Q: The target is an L,D-TPase catalytic domain-containing protein from Bacillota.

Target sequence: MAYQIFISVGKKRMTVTRNGRTIRRYPIAVGKMLTPTPVGTYTIINKQPNPGGPFGVMWMGLSAPHYGIHGTNDPSSIGKNVSKGCIRMFNKDVLELSRMVPVGTRVYIGR

Starting antibody Fv: VH: QVQLVQSGAEVKKPGSSVKVSCKASGGTIRNYPISWVRQAPGQGLEWMGGIKEEADFTNYAQKFQGRVTITADESSAYMELSSLRSEDTAVYYCATGDPTSSSNAFDYWGQGTLVTVSS VL: DIQMTQSPSTLSASVGDRVTITCRASQNIYNHLAWYQQKPGKAPNLLIYKASNLQTGVPSRFSGSGSGTEFTLTISSLQPDDLATYYCQQQFAGDTFGQGTKVEVK

Modelled complex:
């Protein structure tokens, strides 16, 4: 059983596949113009439940230093270009995601 | 378990475009994350970009951004490279991994398509 | 960007020799490394994934080891069929290939 995560910065959408098939799509927030979410291919390197503050209930670090997929204390930000580059999710969505995908999961970030 | 078959060799003039196809045996590529990798004569392997049709996702290496377009239909992926230069003379491969494997490695490669750019 | 440096660039060895090829990453990539064999005129062929796992159908004389920044591909007893160029590829951040190691059989 293999998971992959595909992020479209332009569409502000995350697609999760299992064994090549889409099983989830999530709305996300992405980086501002001056602090864009970095396009590339990455790997989830760690998980930290309850990181606090603007990160909401879950942080999952990426192989790009200082970037992660995390929850939010501002749900109205989802669907917008508002972060300093990290991927924001609704808290319920990032919790569901963190239970599905292991550390080592490939994360593809495209425009 | 999947076999990738590419279109035939092409000879192109500088400034033109080339479109290489990559067809999966058994008729569908939508579950496969298809990458395009090229190799200039006597040189190493260079990743160009990839597509995952099932996820409506495409990504390009920075070096090729603006010149490469990768698309797919149900059975095939396509790589188009525009504004060709002699330096683009290379063998172009499509490659993928087993979508049920967490290896992320390229298990399956097409046979390669030689594109020669000459005046 | 993560740079991958292979050594040696070329080696020449006899049938039966133990051959070792190294790959160094510019930063920690944990075990996210693959090895490929490419014979003249052919597409690359996957040998090893996640640093040490032998791909199905690959002869047991091939093995991979290492983690972090230093990785090794070993051929325990070189065969004539092993004439090829070998590439490492990191899969941690991006997909970067090493420059290749050409193995020639004496």
């Amino acid at each position: 059983m293999a998971y992959q995560i595909f992020i479209s910065v332009g569409k502000k959408r995350m697609t999760v596949t299992r064994n090549g098939r889409t099983i989830r799509r999530y709305p996300i927030a992405v980086g501002k113009m001056l602090t864009p979410t970095p396009v590339g291919t990455y790997t989830i390197i760690n998980k930290q439940p309850n990181p606090g503050g603007p990160f909401g209930v879950m942080w999952m670090g990426l192989s790009a230093p200082h970037y992660g997929i995390h929850g939010t204390n501002d749900p109205s930000s989802i669907g917008k270009n508002v972060s300093k580059g990290c991927i924001r999710m609704f808290n319920k969505d990032v919790l569901e995601l963190s239970r599905m995908v292991p550390v080592g999961t490939r994360v593809y970030i495209g425009r | 378990q999947v076999q990738l078959v590419q279109s035939g060799a092409e000879v192109k003039k500088p400034g033109s475009s080339v479109k290489v196809s990559c067809k999966a045996s058994g008729g569908t590529i939508r579950n496969y994350p298809i990458s395009w990798v090229r190799q200039a004569p006597g040189q190493g392997l260079e990743w160009m970009g990839g597509i995952k049709e099932e996820a409506d996702f495409t990504n390009y290496a920075q070096k090729f951004q603006g010149r490469v377009t990768i698309t797919a239909d149900e059975s095939s992926a396509y790589m188009e490279l525009s504004s060709l230069r002699s330096e683009d003379t290379a063998v172009y491969y499509c490659a993928t991994g087993d979508p049920t494997s967490s290896s992320n490695a390229f298990d399956y490669w097409g046979q390669g398509t030689l594109v020669t750019v000459s005046s | 960007d993560i740079q991958m440096t292979q050594s040696p660039s070329t080696l020449s060895a006899s049938v039966g020799d133990r051959v070792t090829i190294t790959c160094r990453a510019s930063q920690n990539i944990y075990n996210h490394l693959a090895w490929y064999q490419q014979k003249p005129g052919k597409a690359p062929n996957l040998l090893i994934y996640k640093a040490s796992n032998l791909q199905t159908g690959v002869p047991s004389r091939f093995s991979g080891s290492g983690s972090g920044t230093e990785f090794t591909l070993t051929i325990s007893s070189l065969q004539p069929d092993d004439l090829a160029t070998y590439y490492c590829q990191q899969q941690f951040a991006g997909d970067t290939f090493g420059q290749g190691t050409k193995v020639e059989v004496k």

A: Every structure and binding outcome here is a computed prediction, not a measurement.

Q: Numbering each chain sequentially, what does heavy T100S do? This CDR-H3 threonine rests against target Asn19.

A: The mutant ranks about level with the start, which remains the running best. Serine still reaches target Asn19, so the threonine's methyl group seems dispensable.

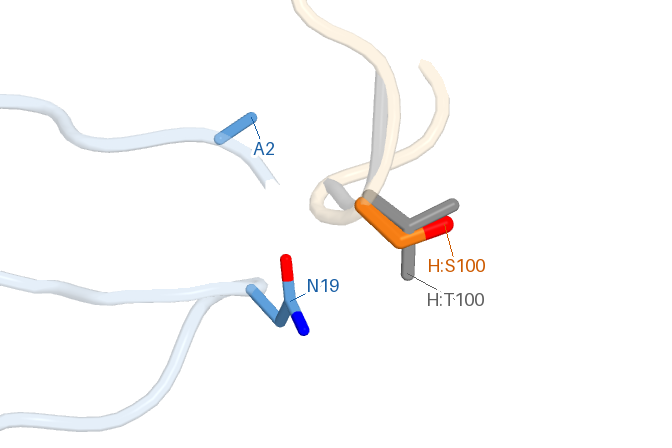
Heavy T100S beside target Ala2 and Asn19, with the old side chain gray, the new one orange and target residues blue. The close-ups each come from a single predicted structure, whose polar contacts are dashed; the description keeps to bonds found in a majority of the models.

Q: What about heavy S102D with light Q91E? The serine grazes target Ala2, and the glutamine, in CDR-L3, hydrogen-bonds through its backbone to target Arg106.

A: The modelled interaction gets weaker, so neither is kept. Light Glu91 forms a salt bridge with target Arg106, and heavy Asp102 makes a backbone hydrogen bond to it. These contacts look favorable and don't explain the loss, though light Asp95 already pairs with that arginine, and more acids may crowd it.

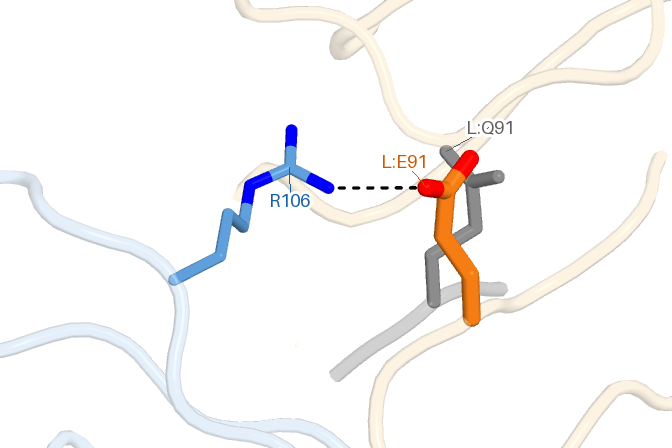
Light Q91E near target Arg106, with the old binder laid onto the new pose.

Q: And light F92V with G94P? The phenylalanine lies against target Thr43, Ile45 and Ser63, while the glycine's backbone bonds to target Thr41 and Arg106.

A: This is a poorer predicted binder and is dropped. Light Val92 bonds to the backbone of target Thr41 instead, light Pro94 only brushes target Val39, and light Asp95 loses its salt bridge. Valine covers less surface and proline has no backbone NH, so either could unsettle the loop.

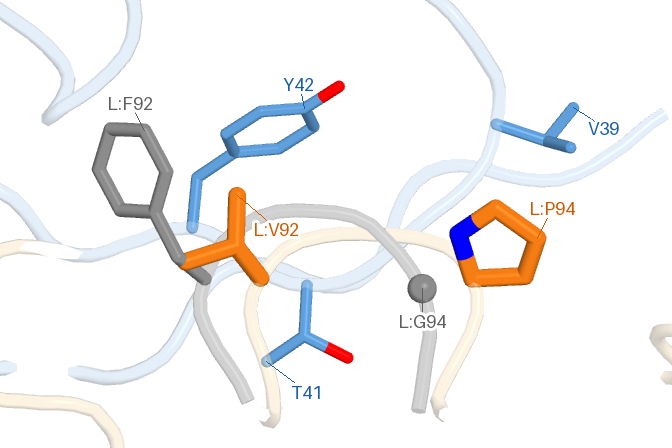
Light F92V and G94P near target Val39, Thr41 and Tyr42, with the old binder laid onto the new pose.

Q: How does heavy E54L with P99L fare? The CDR-H2 glutamate touches target Arg21 and hydrogen-bonds to target Thr22; the proline skims target Ala2, Asn19 and Gly20.

A: It ranks far worse and is discarded. The prediction settles on no reliable binding arrangement. Leucine cannot make the glutamate's side-chain hydrogen bonds, a plausible cause, but replacing proline may also loosen CDR-H3.

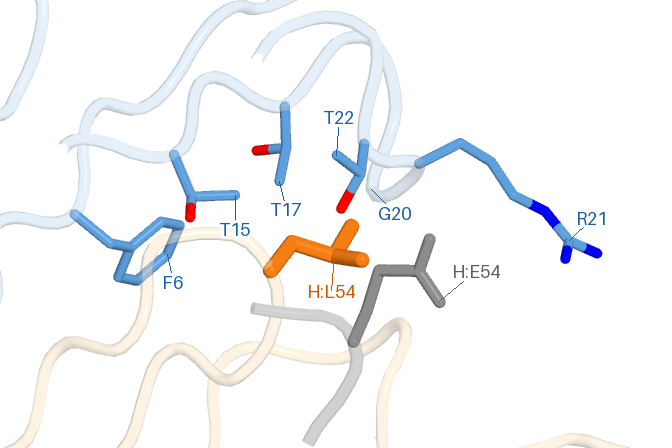
Heavy E54L near target Gly20, Arg21 and Thr22, with the mutant laid onto the earlier design's pose.

Q: What happens with heavy N104Y? This CDR-H3 asparagine leans on target Arg106.

A: The modelled interaction gets stronger, making this the running best. The tyrosine contacts target Gln4, Thr105 and Arg106 and hydrogen-bonds to the backbone of target Tyr3. Heavy Thr100 also gains a backbone bond with target Met1. The ring probably spans surface that asparagine cannot, with its hydroxyl anchoring the far end.

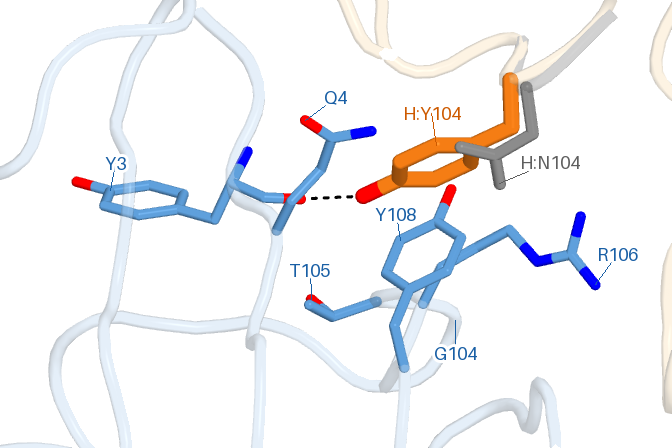
Heavy N104Y among target Tyr3, Gln4, Thr105 and Arg106.

Q: What of heavy K52Y with light Q91W? The lysine bonds to target Gln4 and touches target Phe6 and Gly20; the glutamine's backbone bonds to target Thr43 and Arg106.

A: The mutant ranks worse, and both are set aside. Heavy Tyr52 meets target Phe6, Thr17 and Gly20, and light Trp91 lies against target Thr43 and Arg106. However, heavy Thr100 loses target Met1 and heavy Tyr104 loses target Gln4, suggesting that one or both rings displace their neighbors.

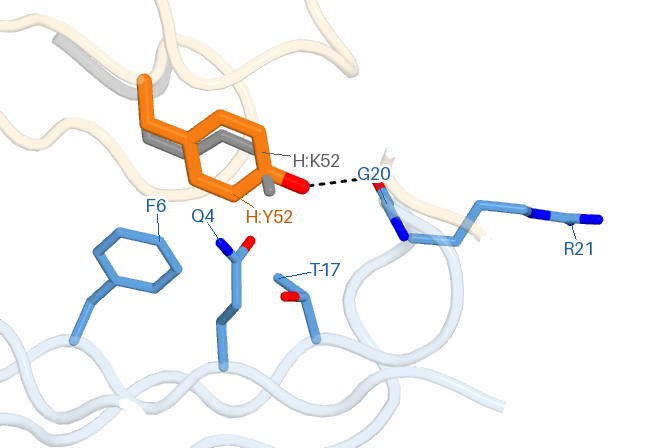
Heavy K52Y near target Gln4, Phe6, Thr17 and Gly20.

Q: And light A93T, where the alanine has only glancing contact with target Thr41 and Ser63?

A: Predicted binding is essentially unchanged, so alanine stays. Threonine touches target Tyr42 and hydrogen-bonds to target Ser63. There seems to be room here, but the new bond may merely replace one with water.

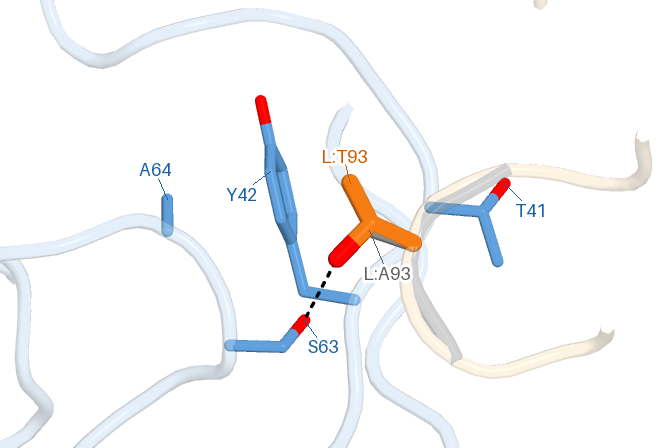
Light A93T beside target Thr41, Tyr42 and Ser63.

Q: What comes of heavy D56Q with Y104L? The aspartate forms salt bridges with target Lys11 and Arg13, and the tyrosine reaches target Tyr3, Gln4, Thr105 and Arg106.

A: The result is a far poorer predicted binder, and it goes no further. Heavy Gln56 manages only a hydrogen bond to target Arg13, and heavy Leu104 touches only target Arg106. Losing charge pairing and ring contacts together probably accounts for it, in unknown shares.

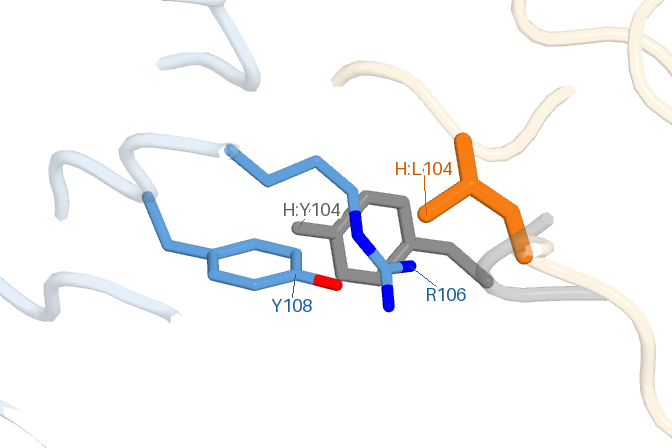
Heavy Y104L near target Arg106 and Tyr108, with the old binder laid onto the new pose.

Q: How about heavy R30I and E54N with light F92W and D95S? In that order, the old residues graze target Gly20, bond to target Thr22, cover target Thr43, Ile45 and Ser63, and pair with target Arg106.

A: The modelled interaction weakens, and none is kept. The antibody shifts on the target: light Trp92 moves to target Thr41 and Tyr42, heavy Asn54 bonds to target Gly20, Thr22 and Arg25, and light Ser95 has no lasting partner. Heavy Ile30 still grazes target Gly20. Several anchors change together, so no single cause stands out.

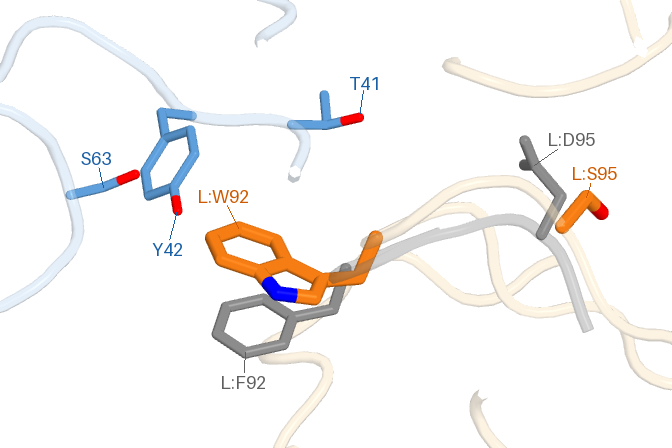
Light F92W and D95S near target Thr41, Tyr42 and Ser63, with the old binder laid onto the new pose.

Q: What does light F92L with A93I do? The phenylalanine contacts target Thr43, Ile45 and Ser63, and the alanine skims target Thr41 and Ser63.

A: It ranks about equal, leaving the running best in place. Leucine holds target Thr43 and Ser63 but loses target Ile45, while isoleucine settles against target Tyr42 and Ser63. The gain and loss may cancel.

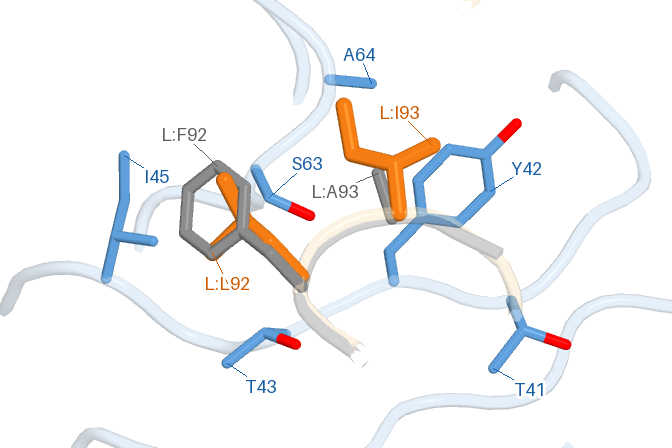
Light F92L and A93I near target Tyr42, Thr43, Ile45 and Ser63.

Q: And heavy S102D with light Q91I? The serine brushes target Ala2, and the glutamine's backbone bonds to target Thr43 and Arg106.

A: This is a better predicted binder, and both mutations join the running best. Heavy Asp102 still only brushes target Ala2. Light Ile91 keeps the backbone bond to target Arg106 and also nestles against it, while heavy Tyr104 gains a bond to that arginine's backbone. Isoleucine may suit the arginine's hydrocarbon stem better than the earlier glutamate did, but the background differs too, so the credit is uncertain.

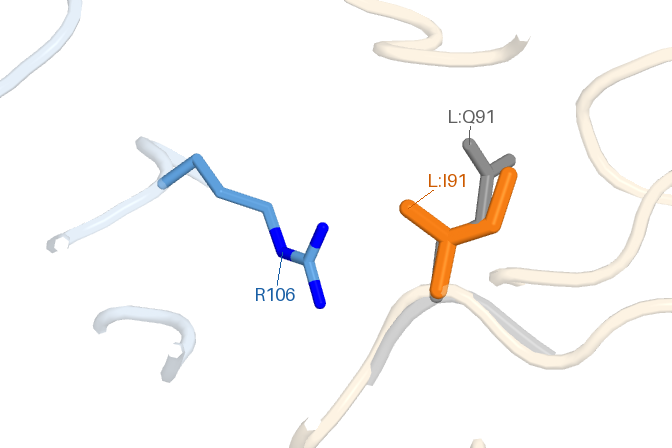
Light Q91I beside target Arg106.

Q: What about heavy N31Y and K52H with light Y30R and A93R? The asparagine touches target Gly20, and the lysine target Phe6 and Gly20. The tyrosine has no consistent partner, and the alanine skims target Thr41, Tyr42, Ser63 and Arg106.

A: The mutant ranks better, so all four are carried forward. Heavy Tyr31 adds contact and a hydrogen bond with target Arg21, and heavy His52 stays against target Phe6 and Gly20. Light Arg30 bonds to the backbone of target Ile45, and light Arg93 to that of target Ser63 while resting on target Tyr42. Longer side chains appear to widen the interface, though none is tested alone.

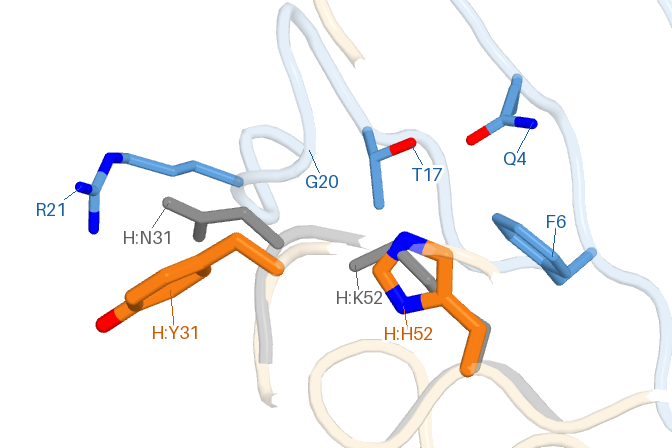
Heavy K52H and N31Y near target Phe6, Gly20 and Arg21.

Q: How does heavy P99R fare? The proline now sits against target Asn19.

A: The modelled interaction hardly changes, and proline stays. Arginine keeps that contact but brings its positive charge near target Arg21, which may offset any benefit.

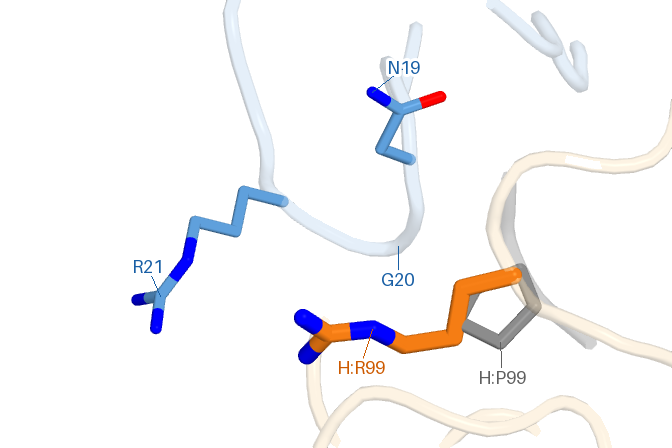
Heavy P99R near target Asn19, Gly20 and Arg21.

Q: And heavy Y104L alone? The tyrosine bonds to the backbones of target Tyr3 and Arg106 and lies against target Gln4, Thr105 and Arg106.

A: Predicted binding gets weaker, so tyrosine is retained. Leucine only grazes target Gly104 and Arg106. Greasy bulk is apparently not enough: the position seems to need tyrosine's reach and hydrogen bonding.

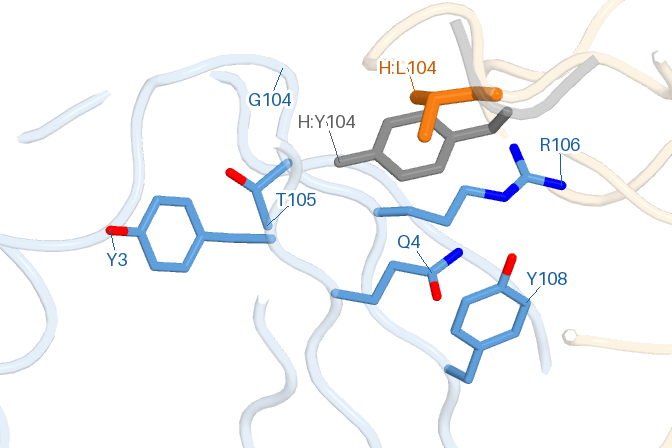
Heavy Y104L near target Tyr3, Gln4, Gly104 and Arg106.

Q: What happens with heavy P99F and T100R plus light R30L and D95Q? Both heavy residues touch target Asn19, and the threonine bonds to target Met1. The arginine bonds to target Ile45, and the aspartate pairs with target Arg106.

A: The combination ranks worse and is left behind. Heavy Phe99 and Arg100 preserve the old contacts, but light Leu30 loses its hold, and light Gln95 trades the salt bridge for a hydrogen bond. The light-chain losses are the likelier cause, though they are not isolated.

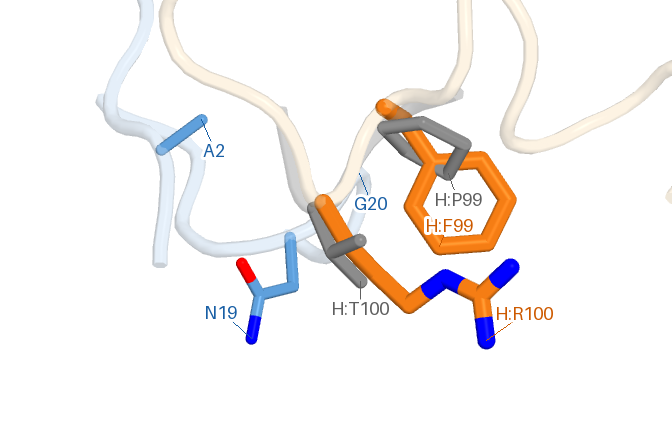
Heavy T100R and P99F near target Ala2, Asn19 and Gly20.

Q: What of light G94H? The glycine's backbone bonds to target Thr41 and Arg106.

A: It is neither a better nor a poorer predicted binder, so glycine remains. Histidine keeps the backbone pairing with target Thr41 and adds contact with target Gly40 and Tyr42. That pairing, missing in the proline mutant, may matter more than side-chain size.

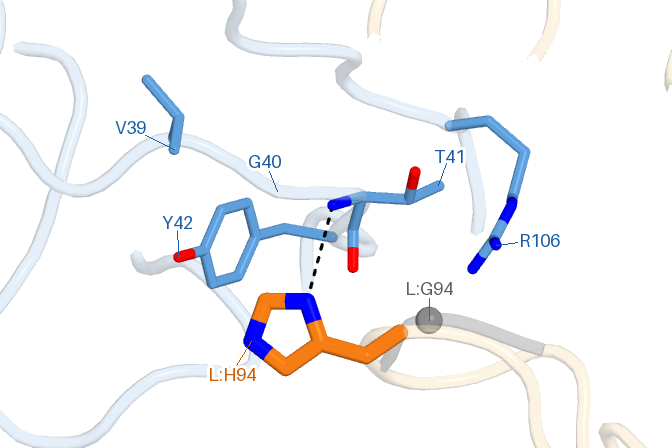
Light G94H near target Gly40, Thr41 and Tyr42.

Q: And heavy P33S with T100K? The proline skims target Gln4; the threonine touches target Asn19 and bonds backbone to backbone with target Met1.

A: The ranking barely moves, and neither is adopted. Serine hydrogen-bonds to target Gln4, and lysine keeps both of threonine's contacts. Heavy position 100 seems tolerant, perhaps because its hydrogen bond needs no particular side chain.

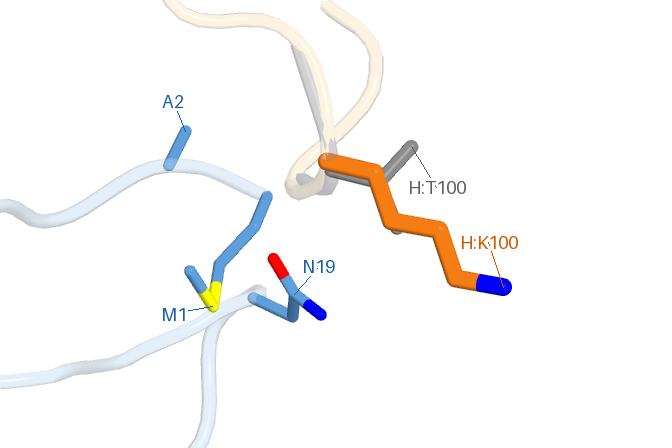
Heavy T100K beside target Met1, Ala2 and Asn19.

Q: Which design is best overall?

A: The one carrying heavy N31Y, K52H, S102D and N104Y with light Y30R, Q91I and A93R. It ranks far better than the start, and its interface is predicted with confidence.

Final sequence: VH: QVQLVQSGAEVKKPGSSVKVSCKASGGTIRYYPISWVRQAPGQGLEWMGGIHEEADFTNYAQKFQGRVTITADESSAYMELSSLRSEDTAVYYCATGDPTSDSYAFDYWGQGTLVTVSS VL: DIQMTQSPSTLSASVGDRVTITCRASQNIRNHLAWYQQKPGKAPNLLIYKASNLQTGVPSRFSGSGSGTEFTLTISSLQPDDLATYYCQQIFRGDTFGQGTKVEVK

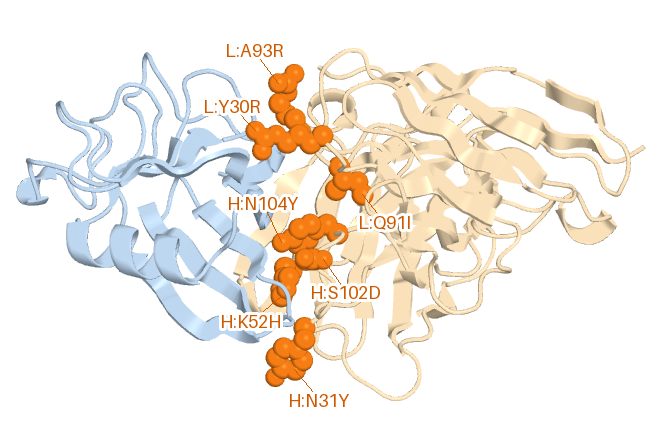
The final complex, with the target pale blue, the binder pale orange and side chains that differ from the start as orange spheres.

Q: What does this target want from a binder?

A: The predictions favor surrounding target Arg106 with tyrosine at heavy 104, the best-supported choice, a nonpolar isoleucine at light 91 and an acid at light 95. They favor phenylalanine or leucine at light 92 against target Thr43 and Ser63, and a backbone at light 94 free to pair with target Thr41.

In CDR-H2, the preferred designs keep heavy Glu54 bonding to target Thr22, heavy Asp56 pairing with target Lys11, and the never-varied heavy Phe57 against target Phe6 and Tyr108. Heavy Tyr31 and His52 with light Arg30 and Arg93 help as a group.

The predictions disfavor leucine at heavy 104. On the less certain evidence of combined mutations, they also argue against neutralizing those three acids, placing proline at light 94 or glutamate at light 91, and putting tryptophan at light 91 or 92.